Recognition of a bacterial SWIM-type domain by a helical minibinder

A protein surface that mixes greasy and charged groups poses a double problem: a partner must cover the former without stripping the latter of water and offering nothing in return. The target here, a bacterial SWIM-type domain-containing protein, presents such a surface to a 91-residue minibinder. All structures and binding outcomes below are computed predictions, with no affinity measurements behind them.

Target sequence: MARITLFAQSDAEEPFEVVFTREDGKLTIRCNCPEGISDRICEHKTRLASNDYLMLANPGEMRELMEAHLWVIQSPVSDLLLRLFDLQRDDKQDDRLREKIEHEIALAMKEGSLIDSP

Starting binder: SNLTPAQRRREQRRENRRFTPEEMKAFVEEAIAAGRPYRDYRNPEPLPGDAPLSERLSPEQTRRFYESVDAQYRRDAEAEAADEAADAADQ

Predicted structure:
């Protein structure tokens, strides 16, 4: 088992904790924010999984962020995240597709997704 | 701090942009071209899985990685513009 813990920016007094776990070739991602505790998608998990260092509360974690992102790249979650961000930037929102993709991401992060190492 | 939460987040993003997408992209490209593991300049010790990226990623995964770098570059540029506008509005 390998684990990377990153801290995400928060309006609260303490940053949120995002944990990437790699076990038995599966990647899980958890966040202790209210949405993450409910196993829903949250901006902390999605942005950190996408190498969005603008979300980091601690800039000293850049190495850890990059490694966590490489785990995501090797999983099926990476394409879903790219599609989600592309939809969020679109002037015309497709709410049904966005919700479907968000649900797929949340489920993959909770239950784990296979890492495809060459 | 006398900063509002929004102002504090803007300051944090500004601090984080000191490692800009350009620096990160150049750092990763140099490591890939050299066949060496990348590393953060502030922590020179190797990360777990200290193999060159060319050995860790398939060609398709490498393409996905470069797409994510480009996406982050766009996010940085948009955030910088938005943060400047928000700072100006607070004047």
């Amino acid at each position: 088992m390998a684990r990377i813990t990153l801290f995400a920016q928060s309006d609260a007094e303490e940053p949120f904790e995002v944990v990437f776990t790699r076990e038995d070739g599966k990647l899980t991602i958890r966040c202790n924010c209210p949405e993450g505790i409910s196993d829903r998608i949250c901006e902390h998990k999605t942005r950190l999984a996408s190498n969005d260092y603008l979300m980091l509360a601690n800039p000293g974690e850049m190495r850890e962020l990059m490694e966590a992102h490489l785990w995501v790249i090797q999983s099926p979650v990476s394409d879903l995240l790219l599609r989600l961000f592309d939809l969020q930037r679109d002037d015309k929102q497709d709410d049904r597709l966005r919700e479907k993709i968000e649900h797929e991401i949340a489920l993959a992060m909770k239950e784990g997704s296979l890492i495809d190492s060459p | 701090s006398n900063l509002t939460p929004a102002q504090r987040r803007r300051e944090q993003r500004r601090e984080n942009r000191r490692f800009t997408p350009e620096e990160m992209k150049a750092f990763v490209e140099e490591a890939i071209a050299a066949g060496r593991p990348y590393r953060d300049y502030r922590n020179p010790e190797p990360l777990p899985g200290d193999a060159p990226l060319s050995e860790r990623l398939s060609p398709e995964q490498t393409r996905r990685f470069y797409e994510s770098v480009d996406a982050q570059y766009r996010r940085d540029a948009e955030a910088e513009a938005a943060d400047e506008a928000a700072d100006a509005a607070d004047q």

The site is largely helical, with the target's Y53, L54, M62, M66, L70 and I73 lying among charged residues such as D52, R63, E67 and D79. The binder approaches with two helices and the loop between them. Each variant is made from, and compared with, the template, meaning the best design so far.

1. What R39E and A79V do together is boost predicted binding. In the binder's second helix, A79 only grazes the target's L54, whereas the larger valine rests against it. Loop position 39 goes from no stable contact to a faint one with the target's M66. Better coverage of the leucine is a plausible benefit, but the mutations arrive together and the pose shifts, so neither can take the credit. Both enter the template.

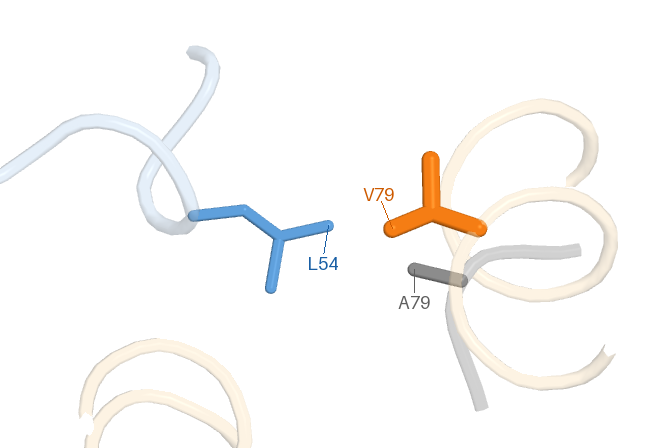
A79V beside the target's L54, with the old side chain gray, the new one orange and target residues blue, as in all the close-ups. These views use one predicted model apiece and draw its polar contacts as dashes; the discussion ignores those that don't recur across predictions.

2. Consider E78D, which leaves predicted binding about where it was. This second-helix residue forms a salt bridge with the target's R89 as either glutamate or aspartate, so the pairing apparently tolerates a shorter side chain. The template keeps E78.

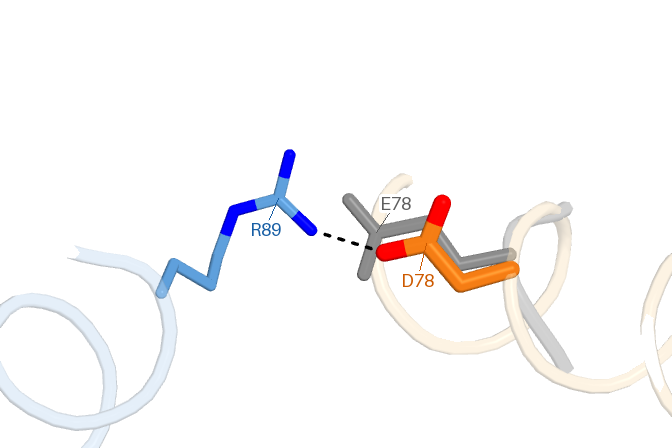
E78D with the target's R89.

3. With E45H and L47P, modelled binding persists essentially unchanged relative to the template. Both lie in the binder's loop. Histidine loses the glutamate's glancing contact with the target's R63, while proline, like leucine, merely brushes R63 and E67. Little seems to be at stake in such marginal contacts, and neither mutation is retained.

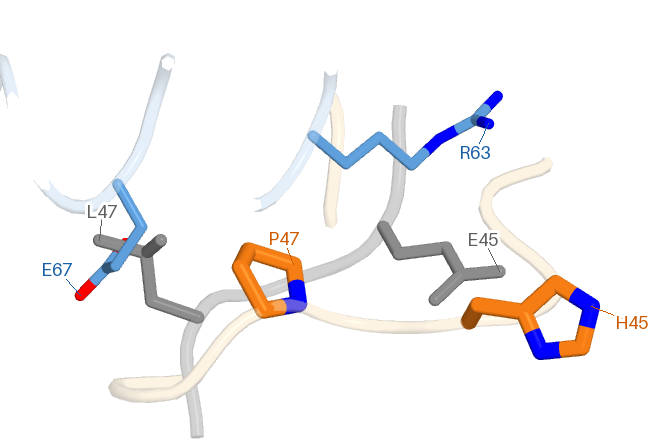
L47P and E45H near the target's R63 and E67, with the old binder laid onto the new pose.

4. The model's verdict on T20G is improved binding to the target. The threonine, in the first helix, has no lasting contact, and glycine only skims the target's Y53 and M62. The pose shifts, however, bringing the binder's Q12, N16 and P21 against the target's A57, L54 and Y53, respectively. Removing the side chain may let the helix settle more favorably. G20 joins the template.

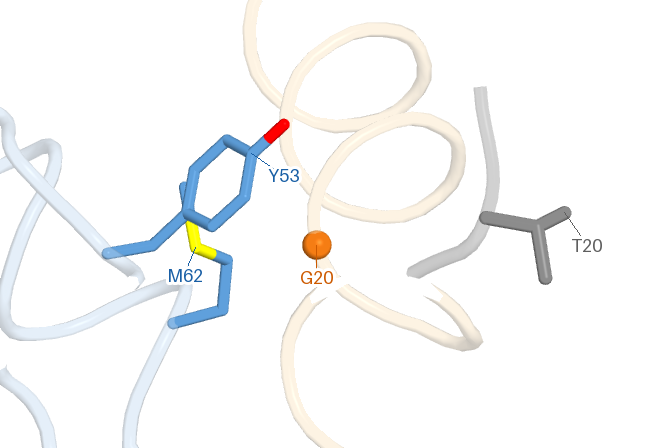
T20G near the target's Y53 and M62, with the old binder laid onto the new pose.

5. The predicted affinity conferred by L53E exceeds that of the template. The binder's loop leucine lies against the target's L70; glutamate gives this up and just reaches the target's P118. Meanwhile the binder's F27 gains contact with the target's E67, and the binder's S54 forms a backbone hydrogen bond to the target's Q74. A residue that prefers water may free the loop and its neighbors to fit better, outweighing the lost hydrophobic contact. E53 is carried forward.

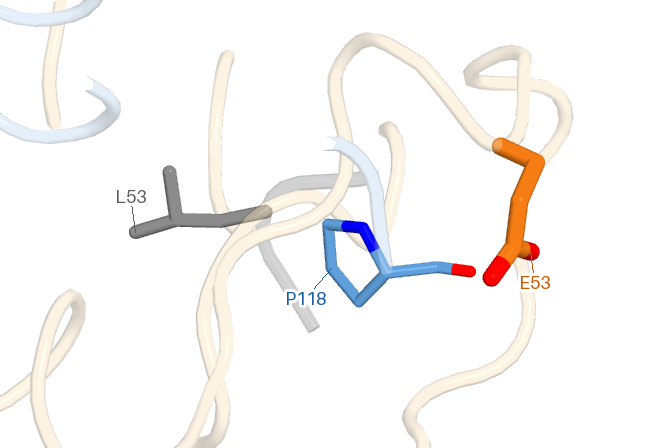
L53E and the target's P118, with the old binder laid onto the new pose.

6. For the R17M variant, predicted affinity declines sharply. In the template, this first-helix arginine leans on the target's L54. Methionine might seem a good partner for leucine, yet the variant yields no reliable model of the complex, so its contacts cannot explain the loss. R17 stays.

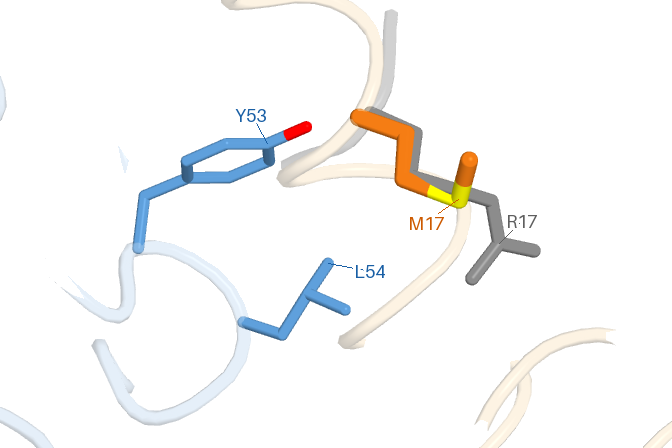
R17M with the target's Y53 and L54.

7. What E53Y does is greatly reduce predicted binding. Unlike the glutamate, the binder's new tyrosine touches the target's L70 and hydrogen-bonds to its E67. But the binder's F27 and R36 lose their hold on E67, and the backbone bond from its S54 to the target's Q74 disappears. Leucine and tyrosine both reach L70 and both fare worse than glutamate, suggesting that occupying this spot displaces better interactions. The template keeps E53.

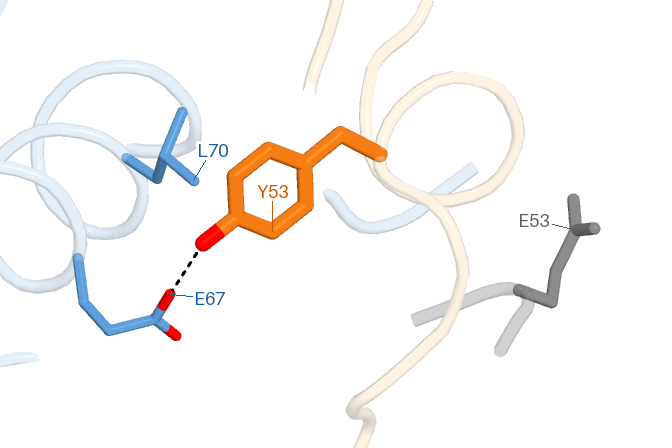
E53Y with the target's E67 and L70, the old binder laid onto the new pose.

8. Consider R17N, which severely worsens predicted binding. Asparagine is short and neutral, without the long stem that arginine can lay against the target's L54, and again the complex cannot be modelled with confidence. Since neither a hydrophobic nor a small polar replacement serves, arginine's reach, charge or both may matter. The mutation is discarded.

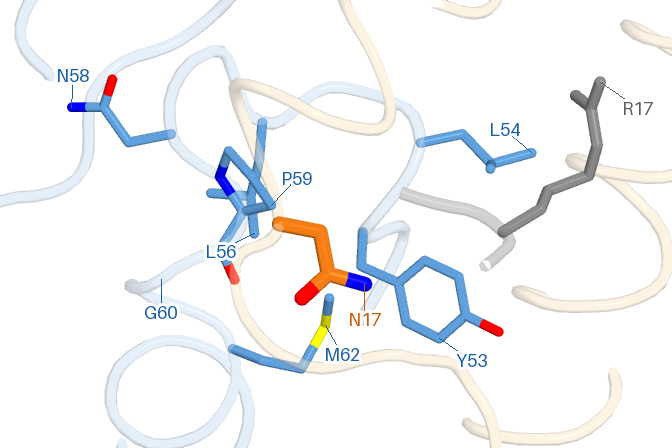
R17N near the target's Y53, L54, L56 and P59, with the variant laid onto the earlier design's pose.

9. With D76I, modelled binding deteriorates steeply. The aspartate in the second helix both touches and hydrogen-bonds to the target's Y53. Isoleucine contacts Y53 and the adjacent L54 but cannot form that bond. The pose shifts, and the binder's Q12 and E15 part from the target's A57 and P59. Extra hydrophobic contact appears a poor exchange for a directional bond, and D76 remains.

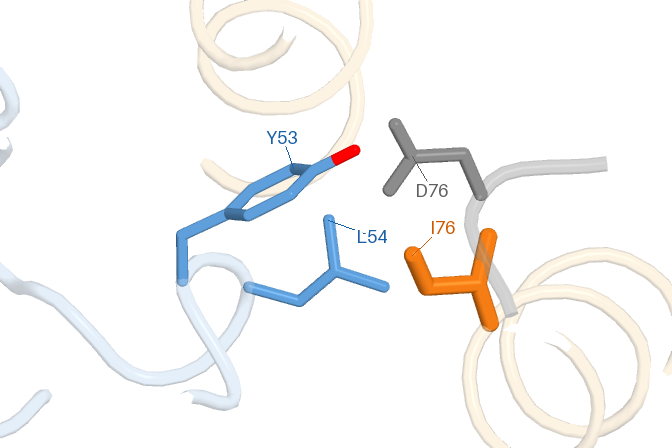
D76I with the target's Y53 and L54.

10. The model's verdict on G20A with R75Q is impaired binding. In the first helix, alanine presses on the target's Y53 and M62, which glycine hardly reaches. In the second, glutamine reduces arginine's salt bridge with the target's D52 to a hydrogen bond and loses contact with its L54. Crowding at position 20 or the missing charge at 75 could be responsible; this variant cannot separate them. Neither is kept.

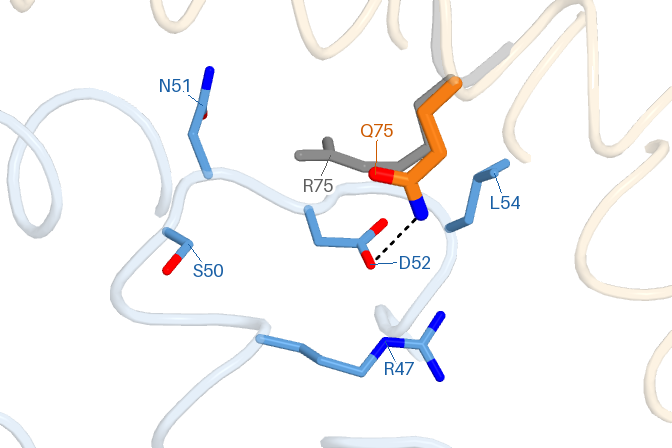
R75Q with the target's R47, S50, N51, D52 and L54.

11. The predicted affinity conferred by F65I trails that of the template. From the second helix, phenylalanine spans the target's M66, L70 and I73, while isoleucine reaches only I73. Hydrophobicity alone seems insufficient, probably because the smaller, branched side chain cannot cover the patch as a flat ring does. F65 is retained.

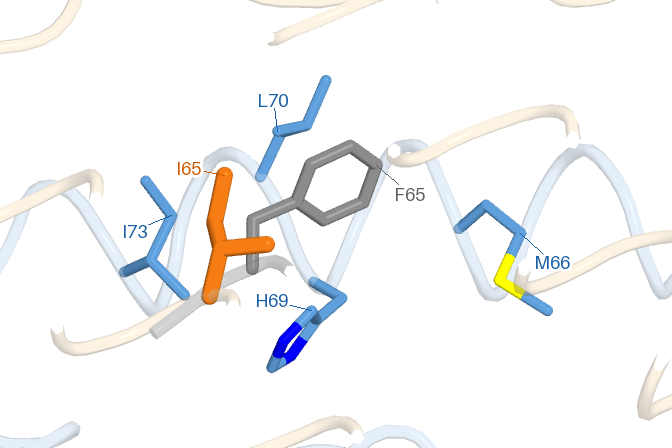
F65I with the target's M66, H69, L70 and I73.

12. For the variant carrying E23D and F27M, both in the first helix, predicted affinity falls a long way. Aspartate loses the glutamate's contact with the target's M62. Phenylalanine lies across the target's R63, M66, E67 and L70, but methionine holds only M66. The pose shifts, breaking the salt bridges from the binder's E30 and R36 to the target's R63 and E67. Loss of the ring is a likely contributor, although the shortening at 23 may share the blame. The template stands.

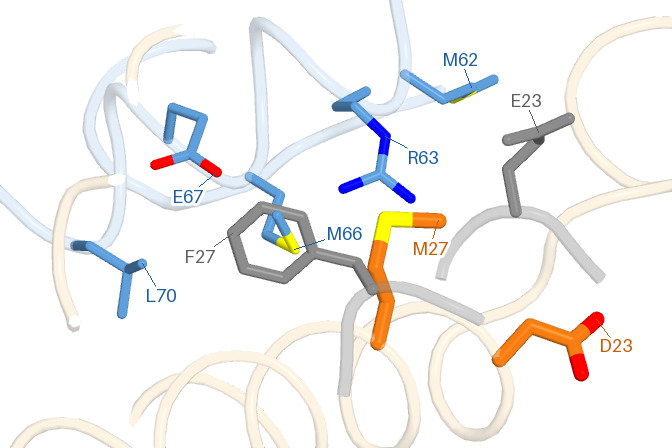
F27M and E23D with the target's M62, R63, M66, E67 and L70.

13. What E23Q does is leave predicted binding much as it was. Glutamine has the same length as glutamate and meets the target's M62 just as it does. The negative charge therefore seems dispensable here, with the contact perhaps made by the hydrocarbon stem the two share. E23 stays in the template.

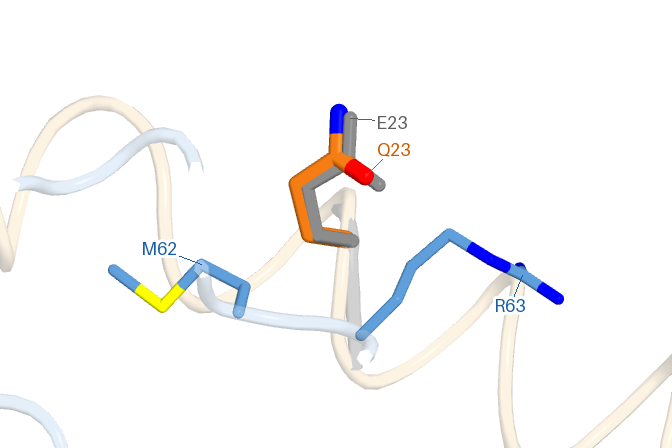
E23Q with the target's M62 and R63.

14. Consider F65Y, which drastically worsens predicted binding. Tyrosine keeps contact with the target's I73 and meets H69, but leaves M66 and L70, as isoleucine does. The backbone bonds from the binder's S54 and R56 to the target's Q74 also vanish. The added hydroxyl is presumably hard to accommodate on this nonpolar patch, forcing the ring aside. The mutation is dropped.

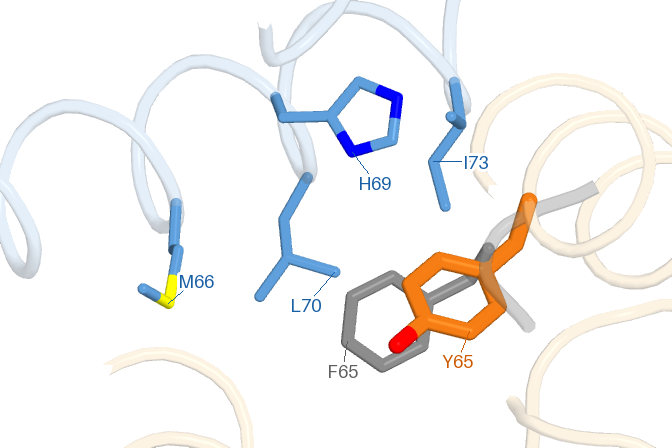
F65Y with the target's M66, H69, L70 and I73.

15. With E30V, modelled binding deteriorates. The first-helix glutamate forms a salt bridge with the target's R63, whereas valine, short and uncharged, makes no persistent contact. Losing the ion pair is the simplest explanation, though the binder's N16 also sits less snugly against the target's Y53 and L54. E30 is kept.

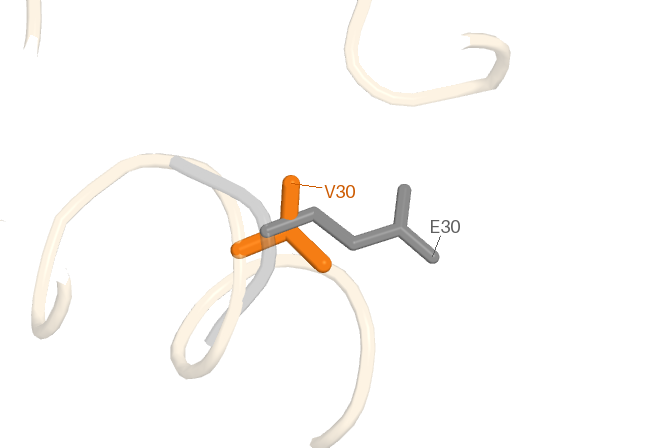
E30V, with the old binder laid onto the new pose and no target residue close enough to be drawn.

16. The model's verdict on S54Q is heavily impaired binding. The binder's loop serine makes a backbone hydrogen bond to the target's Q74; glutamine makes no stable contact at all. Nearby, the binder's R56 loses its own bond to Q74, and its L57 leaves the target's L70. A backbone bond can evidently depend on the side chain, perhaps because a small serine suits the loop's shape. The serine stays.

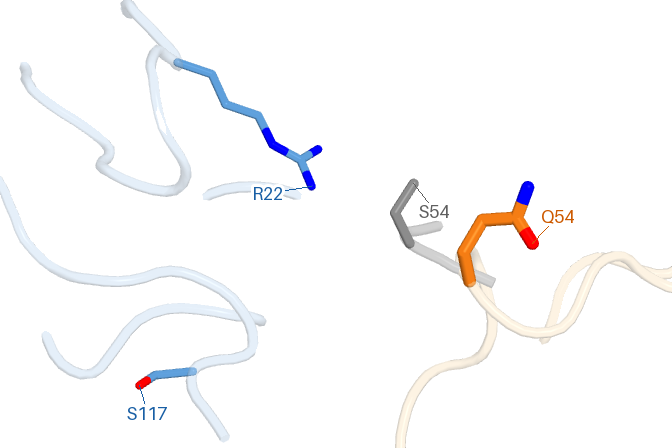
S54Q with the target's R22 and S117.

17. The predicted affinity conferred by N16D trails that of the template by a wide margin. The first-helix asparagine hydrogen-bonds to the backbone of the target's Y53 and L56 and nestles against Y53 and L54. Aspartate keeps only contact with Y53, and the pose shifts, breaking the salt bridge between the binder's R9 and the target's D11. The two side chains are nearly identical in shape, so the likely cause is that a carboxylate cannot donate hydrogen bonds as an amide does. N16 remains.

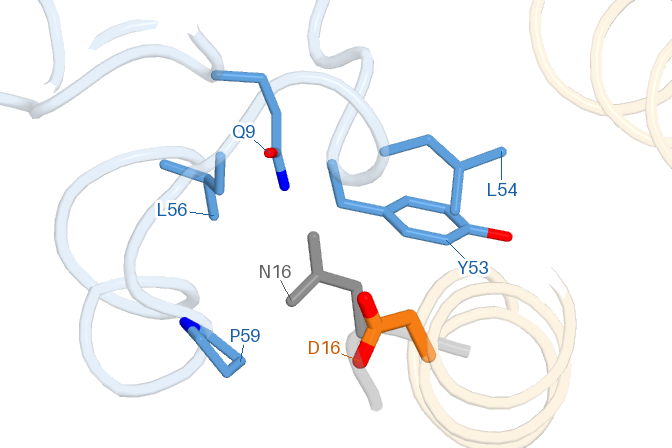
N16D with the target's Q9, Y53, L54, L56 and P59.

The best design is the template left by variant 5, carrying T20G, R39E, L53E and A79V. Its interface is modelled with confidence, and it is predicted to bind far better than the starting design.

Final binder: SNLTPAQRRREQRRENRRFGPEEMKAFVEEAIAAGRPYEDYRNPEPLPGDAPESERLSPEQTRRFYESVDAQYRRDAEVEAADEAADAADQ

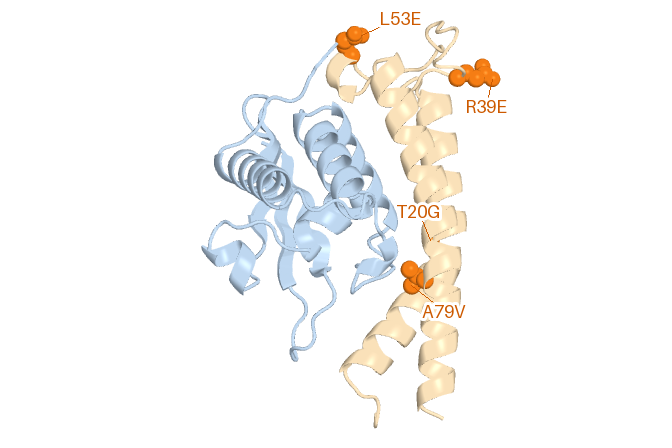
The final complex, with the target pale blue, the binder pale orange and side chains that differ from the start as orange spheres.

The predictions favor a binder that covers the target's M66, L70 and I73 with plain aromatic rings: phenylalanine at binder position 65 and, on less direct evidence, at 27. Around the target's Y53 and L54, they favor an amide at binder position 16 to bond with the backbone, arginine at 17 and aspartate at 76 to engage the tyrosine. They also favor the binder's E30 opposite the target's R63 and, tentatively, its R75 opposite D52 and V79 against L54. Some binder positions serve best by staying out of the way, with glycine at 20, glutamate at 53 and serine at 54, where the loop backbone meets the target's Q74.

Conservative changes appear tolerated at binder positions 23 and 78. The predictions argue against a hydroxyl or a smaller branched side chain at 65, an acid at 16, bulky hydrophobic residues at 53, and trading the polar interactions at 30 or 76 for nonpolar side chains.